Q: What are the two sequences?

A: The target, a DUF3016 domain-containing protein from Thalassotalea: MMQFISLLTFSGKRLTGVLMSVALATSLLASMQVSAASVQVEWREPDSYRDIHPAGRSHEQFRATTFTDLEHNFGKLAKSLPDNQLLKIVVRDLDLAGHVNMNSESPRRRFISSSYFPRMKFSYKLYDQSGHLIKAGGAYLKRPDFIASTAQEYKDKTLGYEKQMIDRWYAETFAPRDVK

The starting design, a 72-residue minibinder: DEYYVVEFDGANVSNEELEELFDEYLDAWDELSDASDSGDGDAAEAMEELFKKMDALAEKMEDAMRRRARRQ

Predicted starting complex, target first:
Amino acid sequence: MMQFISLLTFSGKRLTGVLMSVALATSLLASMQVSAASVQVEWREPDSYRDIHPAGRSHEQFRATTFTDLEHNFGKLAKSLPDNQLLKIVVRDLDLAGHVNMNSESPRRRFISSSYFPRMKFSYKLYDQSGHLIKAGGAYLKRPDFIASTAQEYKDKTLGYEKQMIDRWYAETFAPRDVK
Amino acid sequence: DEYYVVEFDGANVSNEELEELFDEYLDAWDELSDASDSGDGDAAEAMEELFKKMDALAEKMEDAMRRRARRQ
Repeated sequence: MMQFISLLTFSGKRLTGVLMSVALATSLLASMQVSAASVQVEWREPDSYRDIHPAGRSHEQFRATTFTDLEHNFGKLAKSLPDNQLLKIVVRDLDLAGHVNMNSESPRRRFISSSYFPRMKFSYKLYDQSGHLIKAGGAYLKRPDFIASTAQEYKDKTLGYEKQMIDRWYAETFAPRDVK
Repeated sequence: DEYYVVEFDGANVSNEELEELFDEYLDAWDELSDASDSGDGDAAEAMEELFKKMDALAEKMEDAMRRRARRQ
């Protein structure tokens, strides 16, 4: 560590003393119209995702429904963030739980088995009200034990395996410990 | 849960140059995780090269932070 100490004496303790007298922790946030944090999701190159294959719907329709549902889940989670923050997510890969045999002519269905566990890769950036980056990272979520480890309430939901993976990541990354 | 996670304090990357370096770091991490999953016989060599690239990017970010600190 280089030592550059000589320039730090101008604003130190004199300003600290003044700042302690401004302990107006009760300073008022009057007239603030507060809205929940928002989420933006970019689905990067979805044609390259490992598995978002439809069973009985067109590829376009299934993709749109799937992305909308997962975006809604991210939006729900972001309600726990301080108001006026922005969470930007870039999804880089999605492998839905289960498998669809795309060579089968009919009927197609998504078969759930332990061999086809869900995976999701995304990056995220969290910004404060002023547009300053607060937190950023990348996550590659994999759940090989998803059949045994997924709660029944999630299994009853559309995309429940994927949603539980995301919800657990979010709780570990952003939410206070007492909301886990 | 098995997962690969990289996280940064936003204050360290709240700068245009640092954000660009961070985005390159994330792109390298993305490639590395793909190589890790592939099971390809060439994966070990590709992973080594990606680790070197990530180390170099981390060093550039560290250098940029040092330059920024001197201007303050």

Q: Where does the binder sit?

A: Its first strand and first helix lie against target strands spanning Arg119 to Lys142, with the target's Arg50, Arg92, Arg143 and Glu172 nearby. Every structure and outcome here is computed, and none is measured.

Q: How does the first mutant, Asn12Gly + Ser33Thr, fare?

A: The binder's loop residue Asn12 has no steady contact, while its helical Ser33 hydrogen-bonds to target Lys121 and rests against Tyr140. The mutant comes out ahead in the prediction and is carried forward. Thr33 keeps those contacts, and Gly12's backbone bonds to target His132. Glycine's flexibility may help the loop approach, though neither substitution is isolated.

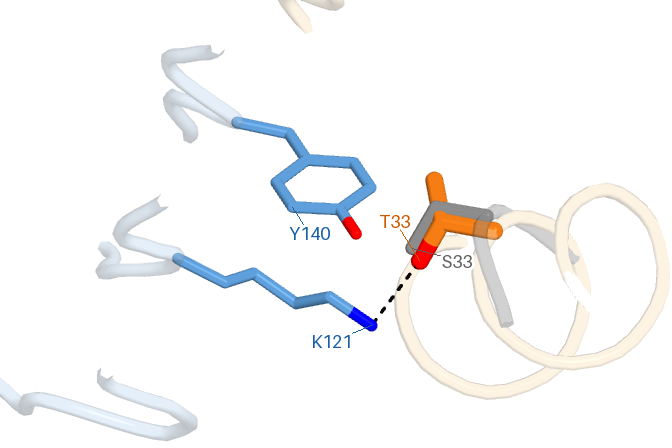
Ser33Thr beside target Lys121 and Tyr140, with the old side chain gray, the new one orange and target residues blue. In every panel, a dashed line is a polar contact in that particular model; the discussion ignores those that don't recur across predictions.

Q: What about Asp1Ser + Asp30Pro?

A: Terminal Asp1 grazes target Lys142, and Asp30, in the first helix, forms salt bridges with target Arg92 and Lys121. This falls far behind the best design so far, and no reliable placement is predicted. Proline removes the charge and probably disrupts the helix, although Ser1 may contribute.

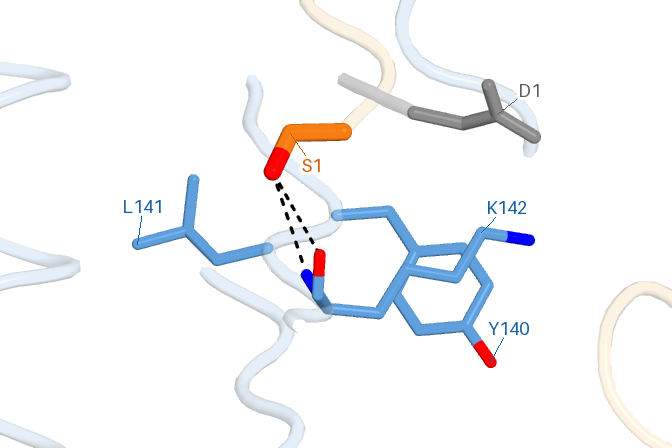
Asp1Ser near target Tyr140, Leu141 and Lys142.

Q: And Tyr3Asp + Glu7Ala?

A: Tyr3, in the opening loop, only brushes target Tyr140, and strand residue Glu7 lightly touches target Tyr124, Lys135, Ala136 and Thr173. The prediction puts this mutant ahead, so both substitutions stay. Asp3 meets target Leu141, bonds to Lys142's backbone and pairs with Arg143, plausibly outweighing repulsion from Glu172. Ala7 makes little contact.

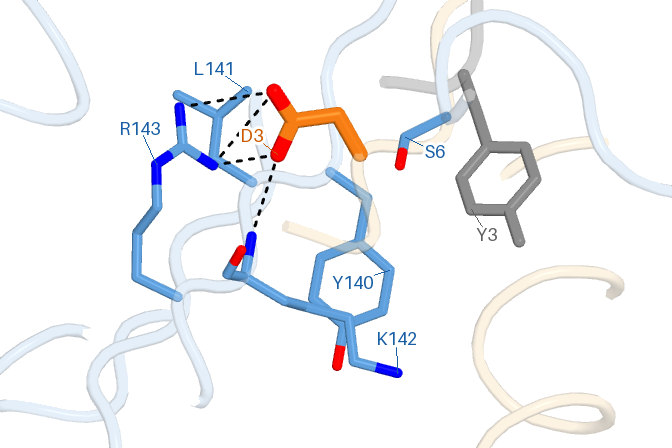
Tyr3Asp near target Tyr140 to Arg143, with the old binder overlaid on the new pose.

Q: What does Glu2Asp + Met65Leu do?

A: Loop residue Glu2 lies against target Lys142 and Pro144, forming a salt bridge with the lysine. Met65, in the second helix, has no steady contact. The result is about level, and neither substitution is kept. The shorter Asp2 retains only packing with Lys142, and Leu65 stays clear, suggesting that this bridge is dispensable.

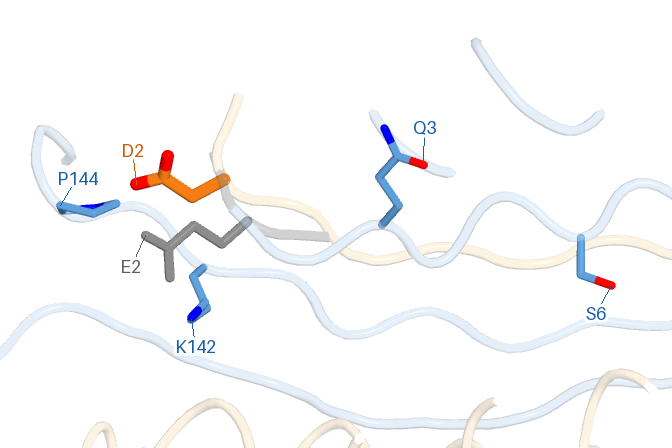
Glu2Asp near target Lys142 and Pro144.

Q: And Glu2Val + Asp9His?

A: This replaces the same Glu2, along with strand residue Asp9, which skims target Ile134. The prediction hardly moves, leaving the best design so far in place. Val2 touches target Lys142 and Pro144 and bonds to Lys142 backbone to backbone, while His9 makes only glancing contacts. Position 2 apparently needs no charge.

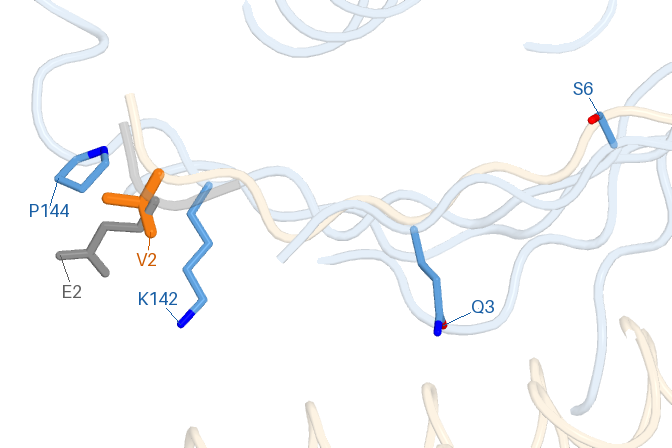
Glu2Val near target Lys142 and Pro144.

Q: How does Phe8Val + Glu19His compare?

A: Strand residue Phe8 shares a backbone hydrogen bond with target Ala136 and covers Ala136 and Gly137. Helical Glu19 pairs with target Lys125 and hydrogen-bonds to Tyr127. The mutant comes out behind. Val8 keeps the backbone bond but packs against target Leu15 instead, and His19 merely leans on target Tyr127 and Leu133. Losing either the ring or the acid could explain it.

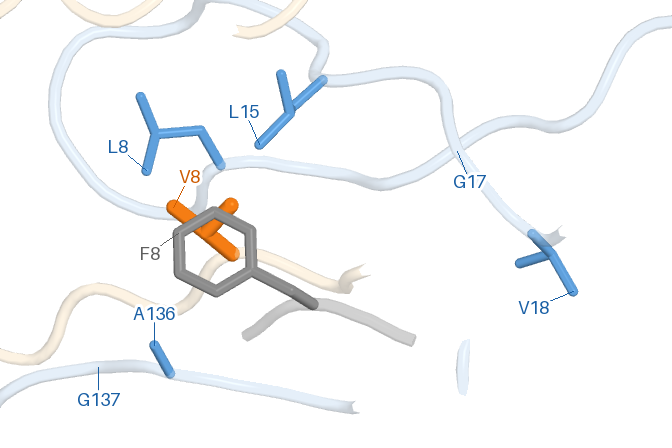
Phe8Val near target Leu15, Ala136 and Gly137.

Q: What happens with Tyr4Val + Val13Lys?

A: Tyr4, on the strand, lies against target Tyr140 and bonds to its backbone, while loop residue Val13 grazes target His132 and Leu133. In the prediction, this one ends up behind. Val4 holds the backbone bond but loses the packing, perhaps for lack of reach, and Lys13 only skims Leu133. The binder's Glu2 also loses its packing.

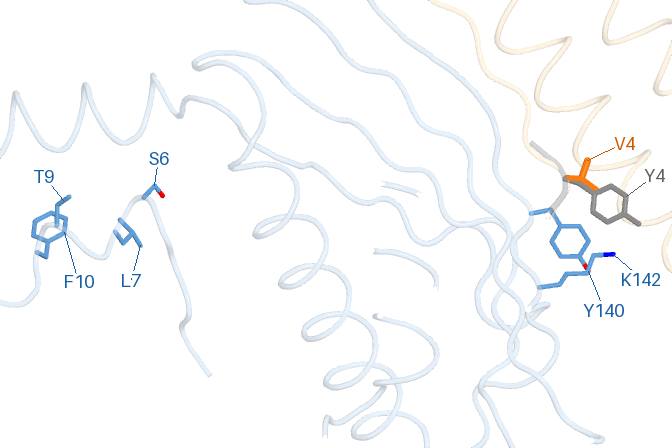
Tyr4Val near target Tyr140 and Lys142.

Q: And Gly12Asp + Asp37Gln?

A: Gly12's backbone bonds to target His132 and Leu133. Helical Asp37 forms salt bridges with target Arg50, Arg119 and Lys142 and hydrogen-bonds to Tyr140. The pair lands behind the best design so far. Asp12 bonds to His132 but not Leu133, and Gln37 only rests against Tyr140. A neutral amide probably suits this positive cluster poorly, though the loop change may also cost.

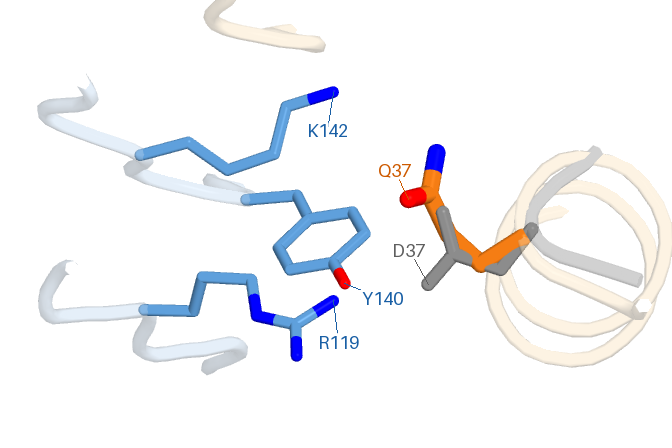
Asp37Gln near target Arg119, Tyr140 and Lys142, with the old binder overlaid on the new pose.

Q: What about Glu2Asp + Tyr25Asn?

A: Glu2 contacts target Lys142 and Pro144, whereas Tyr25, in the first helix, has no steady partner on the target. This mutant comes out far behind. The binder sits differently, with neither new residue in steady contact. Since Glu2Asp is tolerated alongside Met65Leu, suspicion falls on Tyr25Asn, which may undermine the binder's own fold.

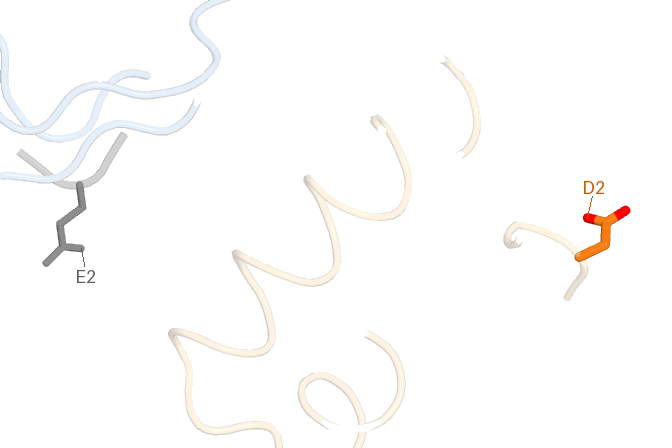
Glu2Asp, with the old binder overlaid on the new pose and no target residue close enough to draw.

Q: How does Tyr4Gln + Met47Lys do?

A: Tyr4 lies along target Tyr140, and Met47, in the second helix, makes no lasting contact. The prediction is essentially unchanged, so neither is adopted. Gln4 preserves the backbone bond and packing and adds a hydrogen bond to target Lys142, while Lys47 stays clear. Set beside valine, this suggests that reach matters more here than a ring.

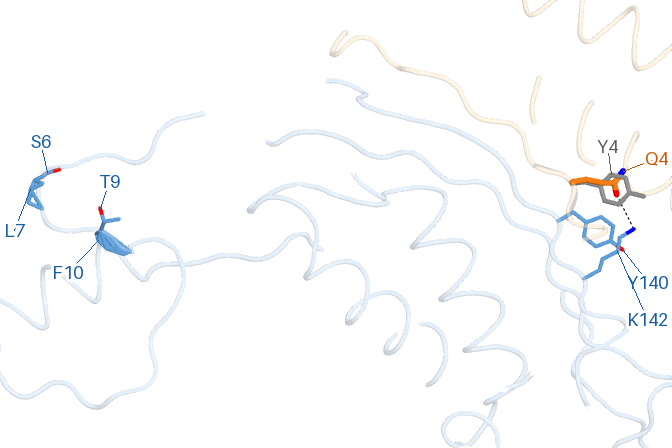
Tyr4Gln near target Tyr140 and Lys142.

Q: And Asp34Asn + Met61Val?

A: Asp34, in the first helix, forms a salt bridge with target Lys121, and Met61, in the second, has no steady contact. Together the substitutions put the design behind. Asn34 offers only a hydrogen bond, and the binder's Asp37 loses its bridge to target Arg119. The missing charge is a likely cause, though Val61, still off the interface, could weaken its helix.

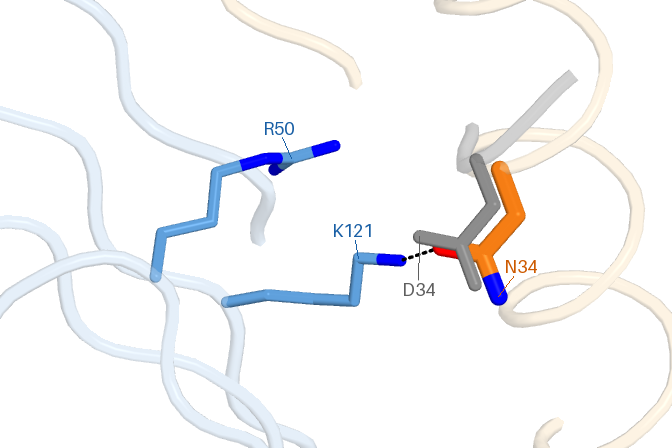
Asp34Asn near target Arg50 and Lys121.

Q: What comes of Asp27Glu + Asp55Glu?

A: Asp27, in the first helix, pairs with target Arg92, while Asp55, in the second, has no regular partner. The mutant comes out about even and is not kept. Glu27 reaches target Arg44 as well as Arg92, and Glu55 stays clear. Either acid seems adequate at position 27.

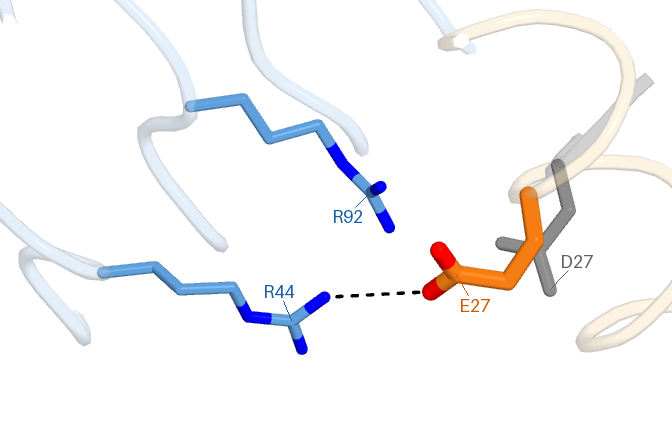
Asp27Glu near target Arg44 and Arg92.

Q: And Phe51Tyr + Arg68Lys?

A: Both sit in the second helix without steady target contacts. The prediction leaves this mutant level with the best design so far, which stands. Tyr51 touches target Met2, and Lys68 finds no partner. Conservative changes outside the main site appear to matter little.

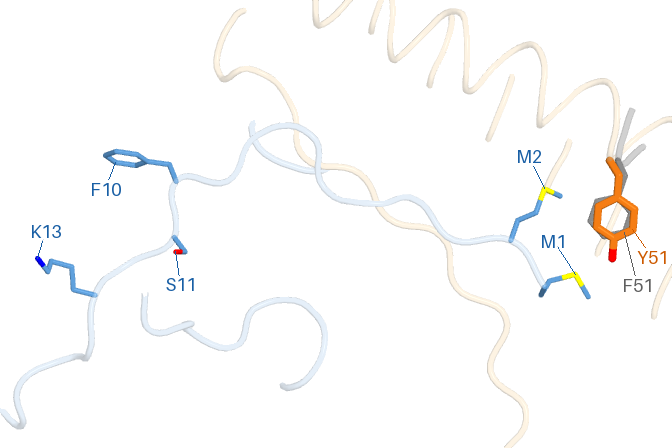
Phe51Tyr near target Met1, Met2 and Phe10.

Q: How about Ala11Val + Leu26Tyr?

A: Loop residue Ala11 brushes target Leu133 and Ile134, and helical Leu26 sits against target Ser123 and Gly137. This one finishes behind. Val11 packs against Leu133 and bonds to Ile134's backbone, while Tyr26 touches target Arg92, Ser123 and Gly138. However, the binder's Phe8 loses its packing with Ala136, and its Gly12 the bond to Leu133, so added bulk may displace neighbors.

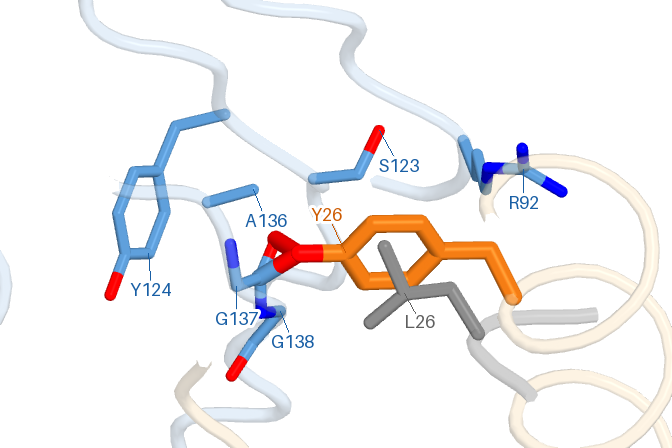
Leu26Tyr near target Arg92, Ser123, Gly137 and Gly138.

Q: And Ser14Lys + Leu26Ile?

A: Loop residue Ser14 has no steady contact, and Leu26 again starts against target Ser123 and Gly137. The mutant comes out ahead and becomes the best design so far. Lys14 reaches target His132, Ile26 stays against Ser123, and the binder's Phe22 trades target Leu133 for Lys125 and Gly137. Compact isoleucine may seat the helix better, but the credit cannot be separated from Lys14.

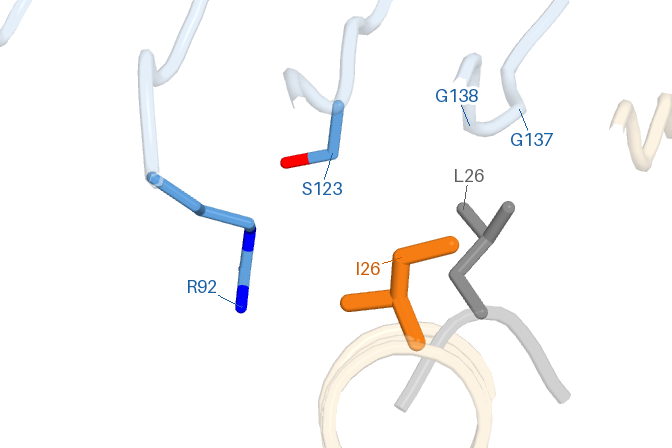
Leu26Ile near target Arg92, Ser123 and Gly137.

Q: What does Gly10Ala + Asp23Glu do?

A: Loop residue Gly10 bonds to target Ile134 backbone to backbone, and helical Asp23 pairs with target Lys125. The prediction places the mutant ahead, and both substitutions are kept. Those interactions persist, and Ala10's methyl group now nestles against target Leu133 and Ile134. That nonpolar contact may help, as may glutamate's greater preference for helices.

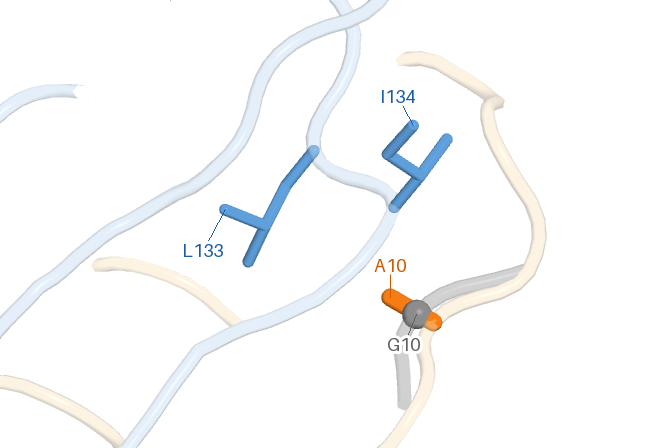
Gly10Ala beside target Leu133 and Ile134.

Q: Which design is best overall?

A: That last mutant, which comes out far ahead of the start with a confidently predicted interface. It carries Tyr3Asp + Glu7Ala + Gly10Ala + Asn12Gly + Ser14Lys + Asp23Glu + Leu26Ile + Ser33Thr.

Its sequence: DEDYVVAFDAAGVKNEELEELFEEYIDAWDELTDASDSGDGDAAEAMEELFKKMDALAEKMEDAMRRRARRQ

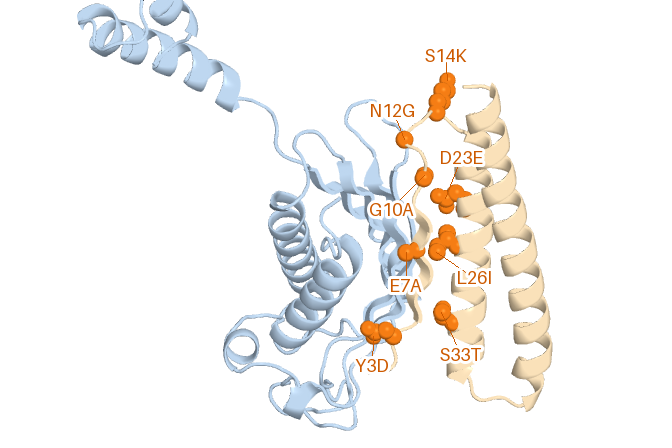
The final complex, with the target pale blue, the binder pale orange and side chains that differ from the start as orange spheres.

Q: So what does this target want from a binder?

A: The predictions favor backbone pairing from binder positions 2, 4, 6, 8, 10 and 12 along the target's stretch from Lys142 to Leu133, with a long side chain at 4, phenylalanine at 8 and small residues at 10 to 12. They also favor acids facing the target's positive charges: binder Asp3 toward Arg143, Glu19 and Glu23 toward Lys125, Asp27, Asp30 and Asp34 toward Arg92 and Lys121, and Asp37 toward Arg50, Arg119 and Lys142. The binder's Phe22, Ile26 and Trp29 supply nonpolar packing, although positions 22 and 29 are never varied.

With substitutions always paired, individual effects remain inferences. Still, the predictions argue against neutralizing the acids at 19, 34 or 37, putting proline in the first helix, placing a bulky ring at 26, or replacing Tyr25 with a small polar residue.